The target is a ribbon-helix-helix protein CopG domain-containing protein.

Target sequence: MSSSFSLPKLLVAQIGALVASGHFSSRSDVVKEALRFFLEEKQHFRTAAAVELYRRGQATLTKGAEIASLRPEAFREILRDQGVVLPDTVEWESIG

Starting binder: SMPKALRKFLKKVLKVMLKQIKKGPTKRKKKVRKQAKKALKVLKKGDLERTLGMVVLIIQDLIKLEEEHADEGIDDLIILIVTGFIVLAN

Predicted starting complex, target first:
Amino acid sequence: MSSSFSLPKLLVAQIGALVASGHFSSRSDVVKEALRFFLEEKQHFRTAAAVELYRRGQATLTKGAEIASLRPEAFREILRDQGVVLPDTVEWESIG
Amino acid sequence: SMPKALRKFLKKVLKVMLKQIKKGPTKRKKKVRKQAKKALKVLKKGDLERTLGMVVLIIQDLIKLEEEHADEGIDDLIILIVTGFIVLAN
Repeated sequence: MSSSFSLPKLLVAQIGALVASGHFSSRSDVVKEALRFFLEEKQHFRTAAAVELYRRGQATLTKGAEIASLRPEAFREILRDQGVVLPDTVEWESIG
Repeated sequence: SMPKALRKFLKKVLKVMLKQIKKGPTKRKKKVRKQAKKALKVLKKGDLERTLGMVVLIIQDLIKLEEEHADEGIDDLIILIVTGFIVLAN
């Protein structure tokens, strides 16, 4: 049984408890911290964001790898796997 | 199952963003709405990974938009989005 777009009662209660306990001053603070943690904790989401920034020209290969917390070689492979056009470079020819 | 669930979730999130983020002159609102429409087009092409990356970036703009317009219910939208990701991860 799936209700993937329902707000779980436990999550609603946890957010309320965090505000009531004084850990956060508002729901906005909970939301901001939850998003920051979520985006930084999940490797898949960090990598997906880094790939899109690279597609937009807003990150270099090196910066994208840093955002994804990956070695440049690993990030380059992810770009290739997702069909991102990579510049013609010597680095492509040195793949093992 | 998991790819279908992710596709359904991303579609729902993007449509809810467009419904709840009111049109207006705010540059960030215009950016978020534009990127959400673009992400829906990418989703229709079946590129789930690119759509996910686009949605993650849109969420970062939602954090900034919520800070700019705290009383417009954007925090409720963001909580819904995070809840959906947690459900999908389980």

Every structure and outcome here is computed, and none rests on a binding measurement.

What happens when the binder has tyrosine in place of Phe9, leucine in place of Gly53 and proline in place of Val82? It is far less likely to bind, by the model, which cannot place it reliably. In the parent, the best design so far, Phe9 meets target Phe5, Gly53 skims target Ala48, Ala49 and Glu52, and Val82 touches target Leu35. Leucine may crowd a tight spot and proline may break helix 4, but the step cannot separate these effects.

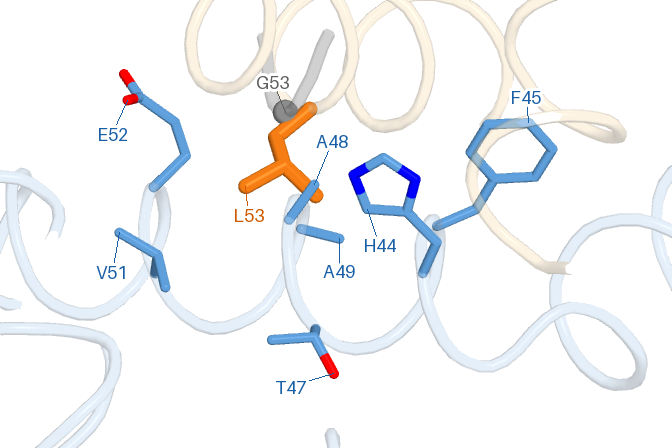
Leucine in place of Gly53, overlaid on the parent's pose near target Ala48, Ala49 and Glu52, with the old side chain gray, the new orange and the target blue. These views use one predicted model apiece and draw its polar contacts as dashes; the discussion ignores those that don't recur across predictions.

How does the binder fare with proline in place of Glu49, tyrosine in place of Arg50 and leucine in place of Ile78? Predicted affinity is much lower, and no dependable pose emerges. Glu49's hydrogen bond to target His44 and Arg50's salt bridge to target Glu52 cannot survive these edits, and Ile78's contact with target Val31 may change too.

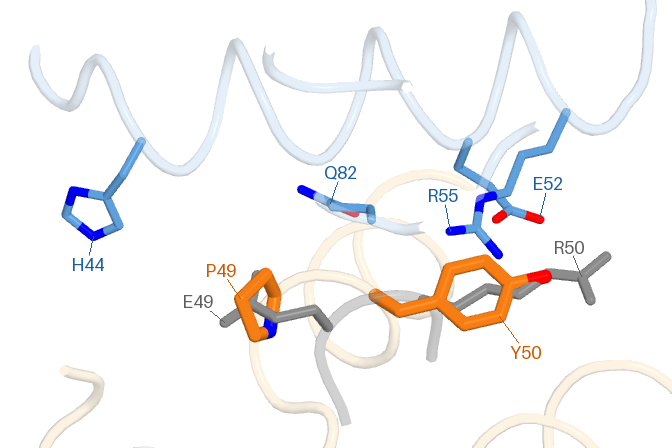
Tyrosine in place of Arg50 and proline in place of Glu49, with target His44, Glu52 and Arg55.

What about serine in place of Gly53 and leucine in place of Ile79? The calculation strongly disfavors the pair and leaves the binder's position uncertain. Ile79 sits against target Leu7, Ile15 and Val31, where a different branching pattern might matter. Alternatively, even serine may be too large for position 53.

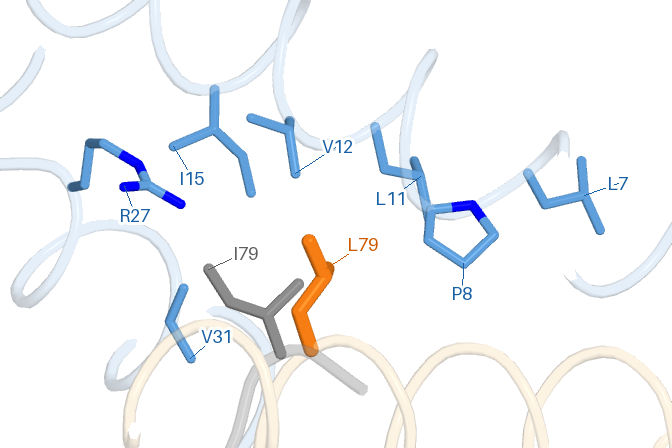
Leucine in place of Ile79, with target Leu7, Ile15 and Val31.

How does helix 3 take lysine in place of Arg50, lysine in place of Ile59 and tyrosine in place of Ile63? The step is predicted to be very harmful, with no trustworthy complex. Both isoleucines lie on target Leu35, and Ile63 also meets target Lys32. Putting a charge and a large ring on this greasy patch may be costly, as may altering Arg50's salt bridge.

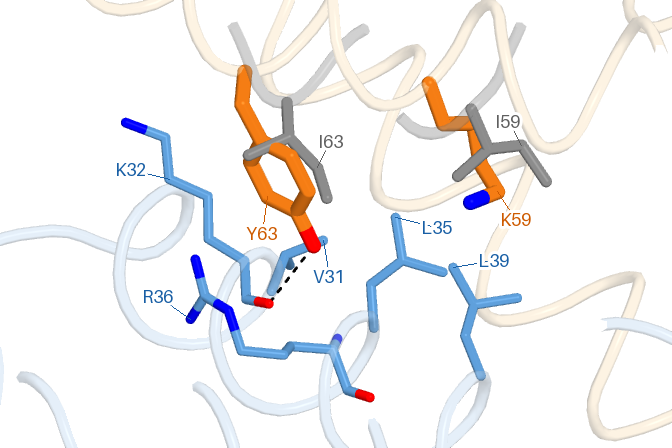
Tyrosine in place of Ile63 and lysine in place of Ile59, with target Lys32 and Leu35.

What does valine in place of Glu66 do? It is predicted to be harmless but brings no gain. A hydrogen bond to target Ser28 gives way to packing against target Lys32, so that bond seems dispensable. The parent stays.

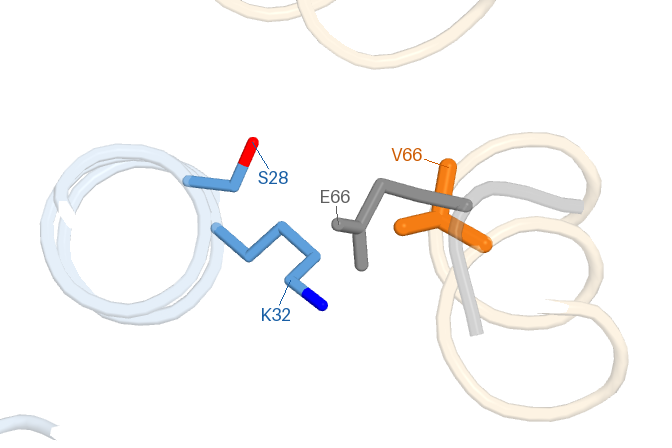
Valine in place of Glu66, with target Ser28 and Lys32.

And tyrosine in place of Lys8 with lysine in place of Gly53? This design is far inferior by the score and has no settled pose. The binder's Lys8 makes no lasting contact with the target, so suspicion falls more on the long side chain at position 53.

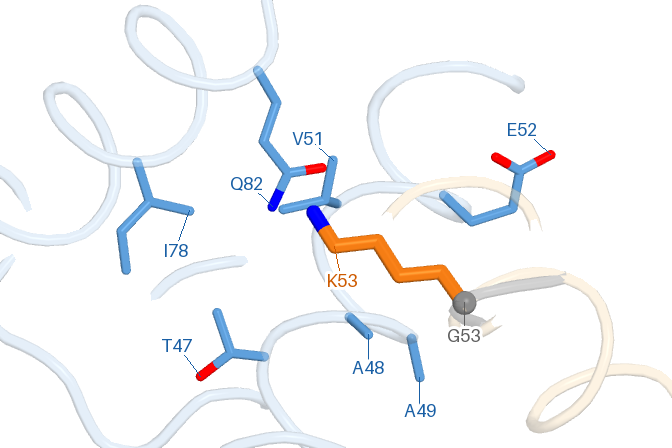
Lysine in place of Gly53, overlaid on the parent's pose near target Ala48, Ala49 and Glu52.

What follows from tyrosine in place of Arg50 and alanine in place of Glu67? Binding becomes much less likely, by the model, and the pose is unreliable. Glu67 only grazes target Lys32, so losing Arg50's salt bridge to target Glu52 is the likelier cause, even though the edit removes a positive charge near target Arg55.

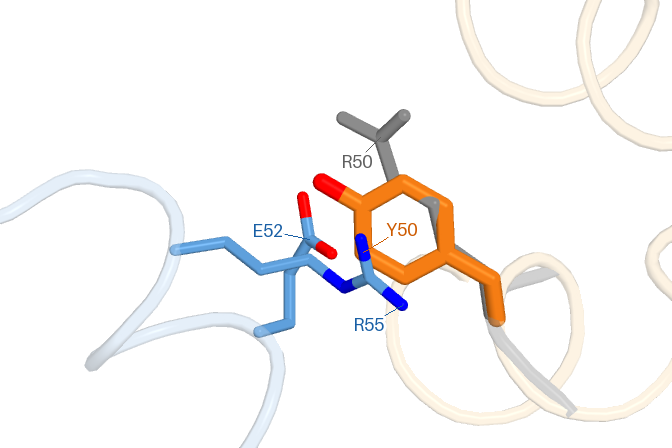
Tyrosine in place of Arg50, overlaid on the parent's pose beside target Glu52 and Arg55.

What comes of isoleucine in place of the binder's Leu52? Predicted affinity is higher, and this design becomes the parent. Leucine touches target His44, Phe45 and Ala48, while isoleucine keeps Phe45 and Ala48. Its shape may fit better, though the contacts alone do not explain the gain.

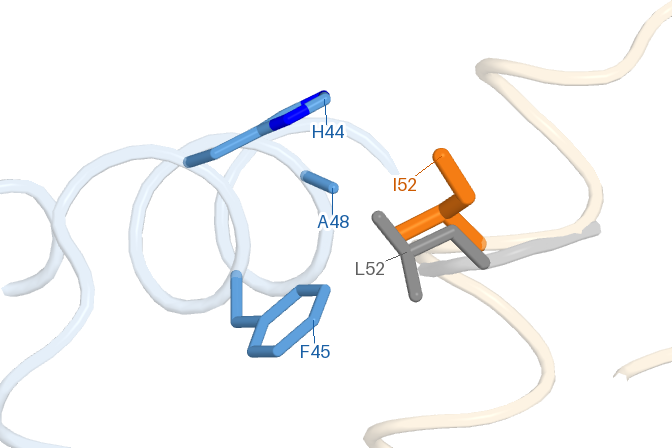
Isoleucine in place of Leu52, with target His44, Phe45 and Ala48.

How does helix 4 respond to leucine in place of Ile79, tyrosine in place of Leu80 and methionine in place of Ile86? The calculation strongly favors the step, and all three edits carry forward. In this parent Ile79 touches target Arg27 and Val31, whereas leucine nestles among Leu7, Ile15 and Val31. Tyr80 turns a glancing contact with target Phe5 into real packing, and Met86 reaches target Phe38 and Lys42 where isoleucine only brushed Leu11. The binder's Lys12 also gains a hydrogen bond to the backbone of target Ser4.

Fuller hydrophobic contact probably drives the gain, though no edit can claim it alone. Leucine's fit here also points to Ser53 as the trouble in the earlier pairing.

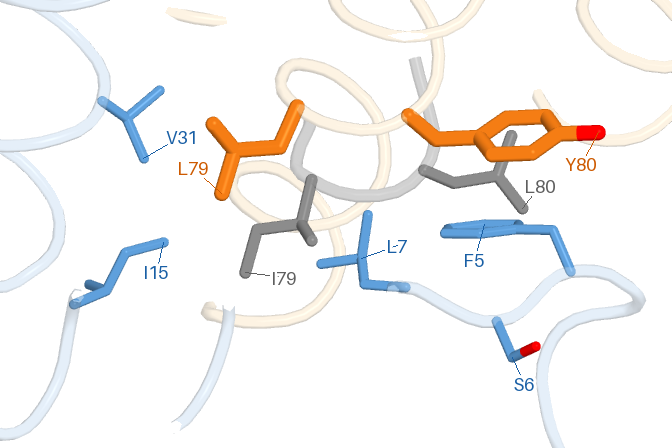
Leucine in place of Ile79 and tyrosine in place of Leu80, with the old binder overlaid on the new pose near target Phe5, Leu7, Ile15 and Val31.

What is the effect of arginine in place of Ile52 and phenylalanine in place of Glu66? Predicted affinity drops sharply, and the model finds no convincing pose. Ile52 rests on target Phe45, a nonpolar setting that probably suits a charge poorly. The ring replacing Glu66 beside target Ser28 may contribute.

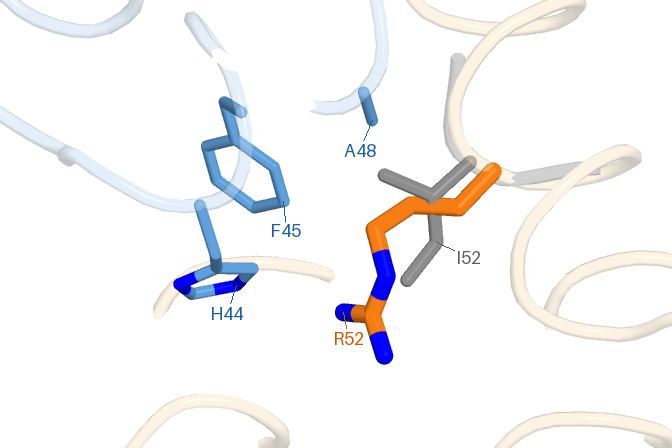
Arginine in place of Ile52, with target His44, Phe45 and Ala48.

What happens with tyrosine in place of Arg50, tryptophan in place of Tyr80 and aspartate in place of Asn90? The result is far inferior by the score. Trp80 still meets target Phe5 and Tyr50 touches target Arg55, but the salt bridge to target Glu52 is gone. Asp90 drops asparagine's hydrogen bond to target Lys42, and the binder's Lys12 loses its bond to target Ser4. These polar losses may add up.

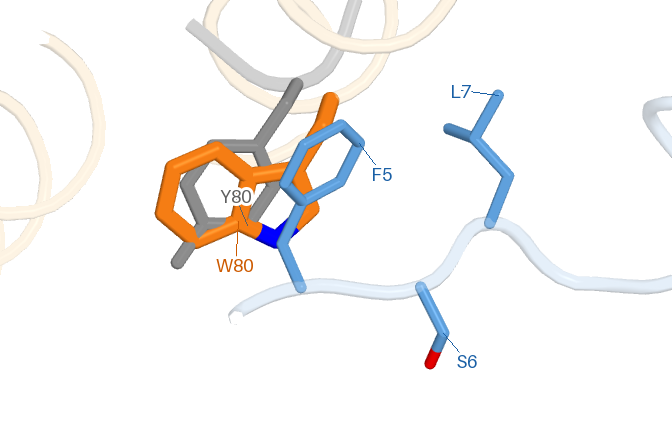
Tryptophan in place of Tyr80, with target Phe5, Ser6 and Leu7.

How about phenylalanine in place of Leu57 and leucine in place of Phe85? Together they are predicted to be very harmful. Phe57 leaves target Ala49 and reaches Arg56, which loses its hydrogen bond from the binder's Gln35. Leu85 keeps target Phe38 and Phe45 as neighbors but offers them no ring. The first site may be overfilled, the second underfilled.

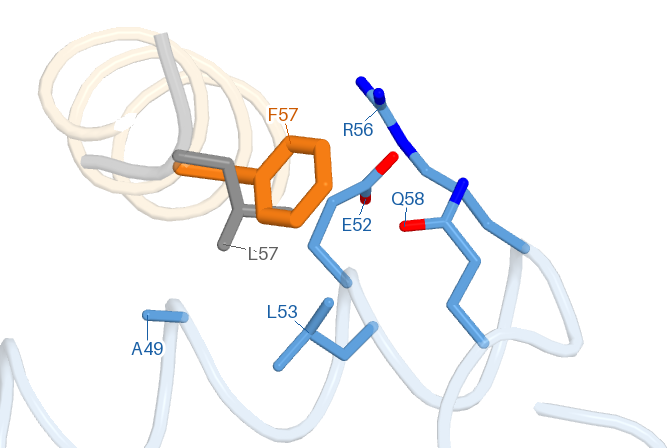
Phenylalanine in place of Leu57, with target Ala49, Glu52, Leu53 and Arg56.

What do glutamine in place of Glu49 and glutamate in place of Ile78 bring? The binder is much less likely to bind, by the model, and its pose shifts. Gln49 loses the hydrogen bond to target His44. Glu78 gains one to target Ser28 but sets a charge against target Val31, probably a poor trade.

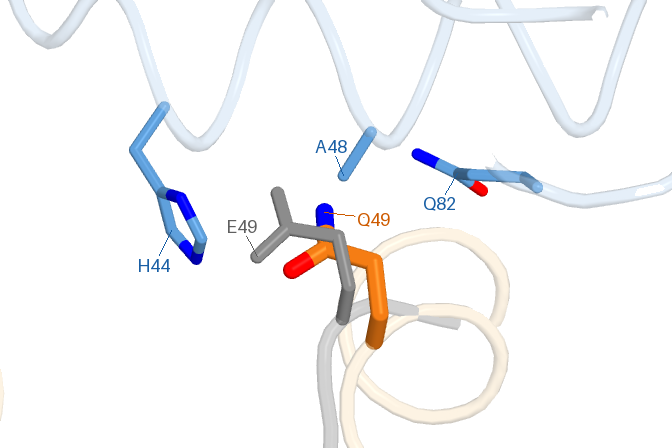
Glutamine in place of Glu49, with target His44, Ala48 and Gln82.

And isoleucine in place of both Met54 and Met86? The calculation heavily disfavors this step. Ile54 still touches target Glu52, while Ile86 keeps target Phe38 but loses Lys42. The binder's Asp75 also stops packing against target Ser28 and Val31. Methionine's reach and flexibility may matter at either site.

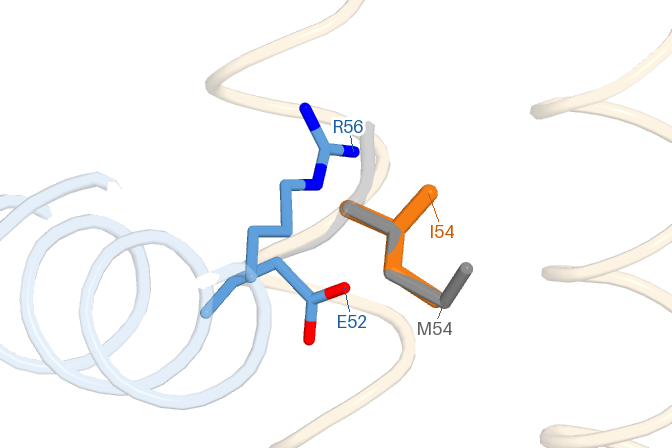
Isoleucine in place of Met54, with target Glu52 and Arg56.

What results from alanine in place of Glu66 and arginine in place of Phe85? Predicted affinity is lower, and the binder shifts. Ala66 gives up the bond to target Ser28, while Arg85 abandons target Phe38 and Phe45 without finding a steady partner. Since valine was tolerated at 66, the missing ring is the likelier cause.

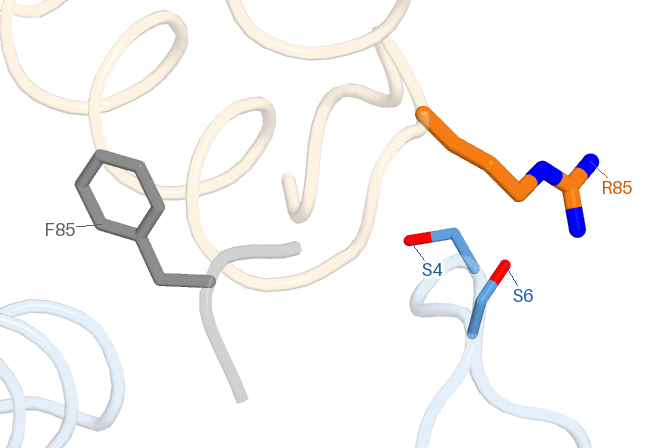
Arginine in place of Phe85, with the old binder overlaid on the new pose and target Ser4 and Ser6 drawn.

How does the binder do with alanine in place of Ile59 and isoleucine in place of Val82? It is superior by the score and becomes the parent. Ala59 still touches target Leu35, while Ile82 extends valine's contact with target Phe38 to Ala34 and Leu35. The binder's Val56 and Gln60 now meet target Leu39. Trimming one side chain while enlarging the other may let the helices seat more snugly.

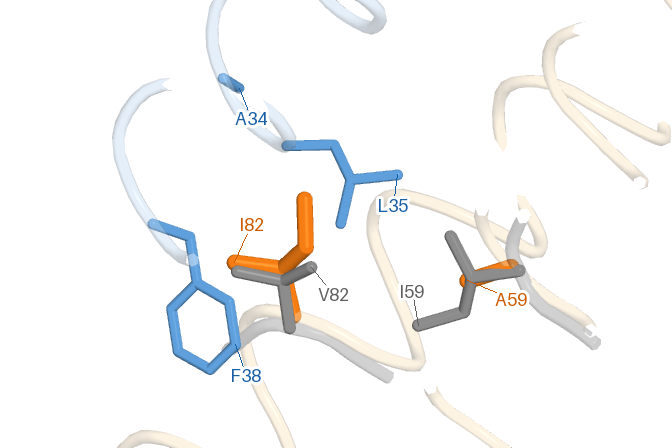
Isoleucine in place of Val82 and alanine in place of Ile59, with target Ala34, Leu35 and Phe38.

What of valine in place of Leu57 and asparagine in place of Glu66? Predicted affinity is about the same, so the parent stays. Val57 keeps target Ala49, Glu52 and Leu53 and adds Arg56, while Asn66 merely brushes target Ser28. Both sites appear to accept shorter side chains.

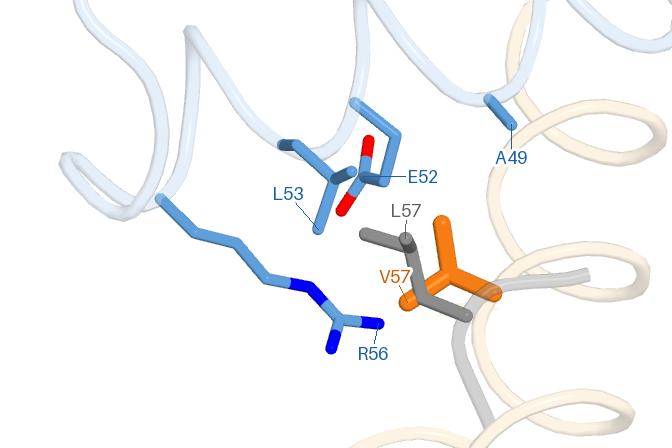
Valine in place of Leu57, with target Ala49, Glu52, Leu53 and Arg56.

What does glutamine in place of Glu66 change? The calculation has no real preference, and the edit is not kept. Glutamine preserves the hydrogen bond to target Ser28, suggesting that the charge matters little.

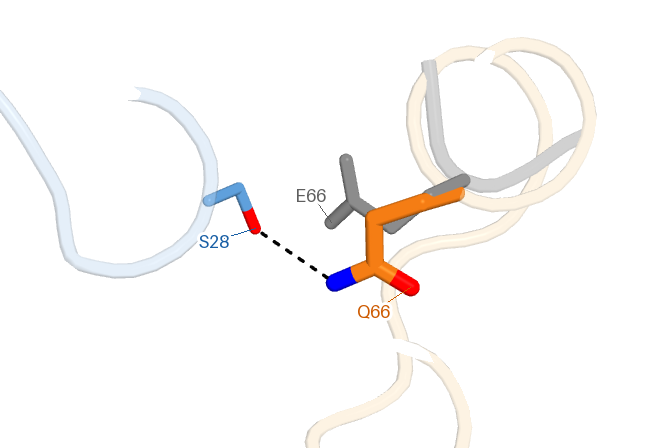
Glutamine in place of Glu66, with target Ser28.

What happens with glutamate in place of Gly53, serine in place of Glu72 and tyrosine in place of Asp76? The step is predicted to be very harmful, leaving no reliable pose. Glu72 only skirts target Arg27, but Asp76 forms a salt bridge with it and touches target Phe5 and Leu7. Losing that bridge could hurt, as could placing an acid at 53 near target Glu52.

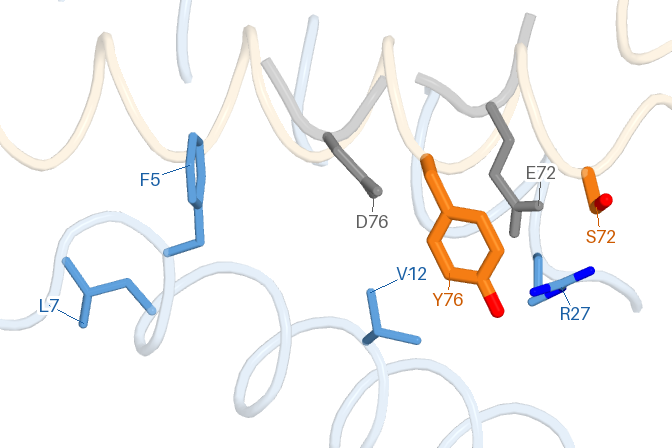
Tyrosine in place of Asp76 and serine in place of Glu72, with target Phe5, Leu7 and Arg27.

The best design overall carries Ile52, Ala59, Leu79, Tyr80, Ile82 and Met86. It is far superior to the start by the score, and its interface is modelled with confidence.

Final binder: SMPKALRKFLKKVLKVMLKQIKKGPTKRKKKVRKQAKKALKVLKKGDLERTIGMVVLIAQDLIKLEEEHADEGIDDLILYIITGFMVLAN

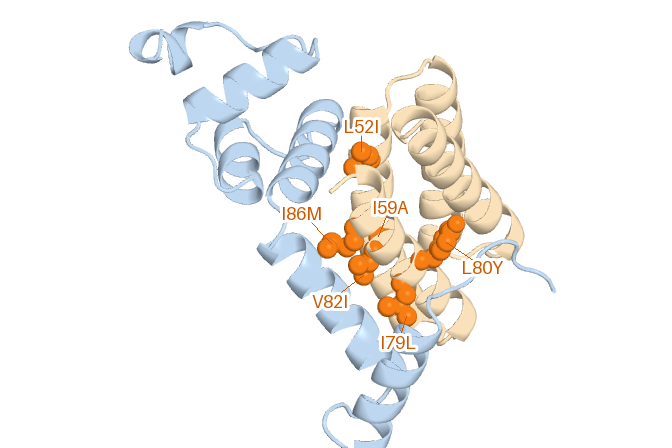
The final complex, with the target pale blue, the binder pale orange and the side chains that differ from the start as orange spheres.

The predictions favor a closely fitted hydrophobic face on binder helices 3 and 4. On helix 4, that means leucine at 79 against target Leu7, Ile15 and Val31, tyrosine at 80 on Phe5, isoleucine at 82 on Ala34, Leu35 and Phe38, phenylalanine at 85 against Phe38 and Phe45, and methionine at 86 reaching Phe38 and Lys42. On helix 3, they favor isoleucine at 52 on target Phe45, leucine or valine at 57, and alanine at 59 alongside the binder's Ile82. Around this face, they support keeping Glu49 for target His44, Arg50 for target Glu52 and Asp76 for target Arg27, while position 66 is fairly permissive.

The predictions weigh against any side chain at Gly53, proline in these helices, and charges at binder positions 52, 59, 78 and 85. Each warning comes from combined edits, so each remains an inference.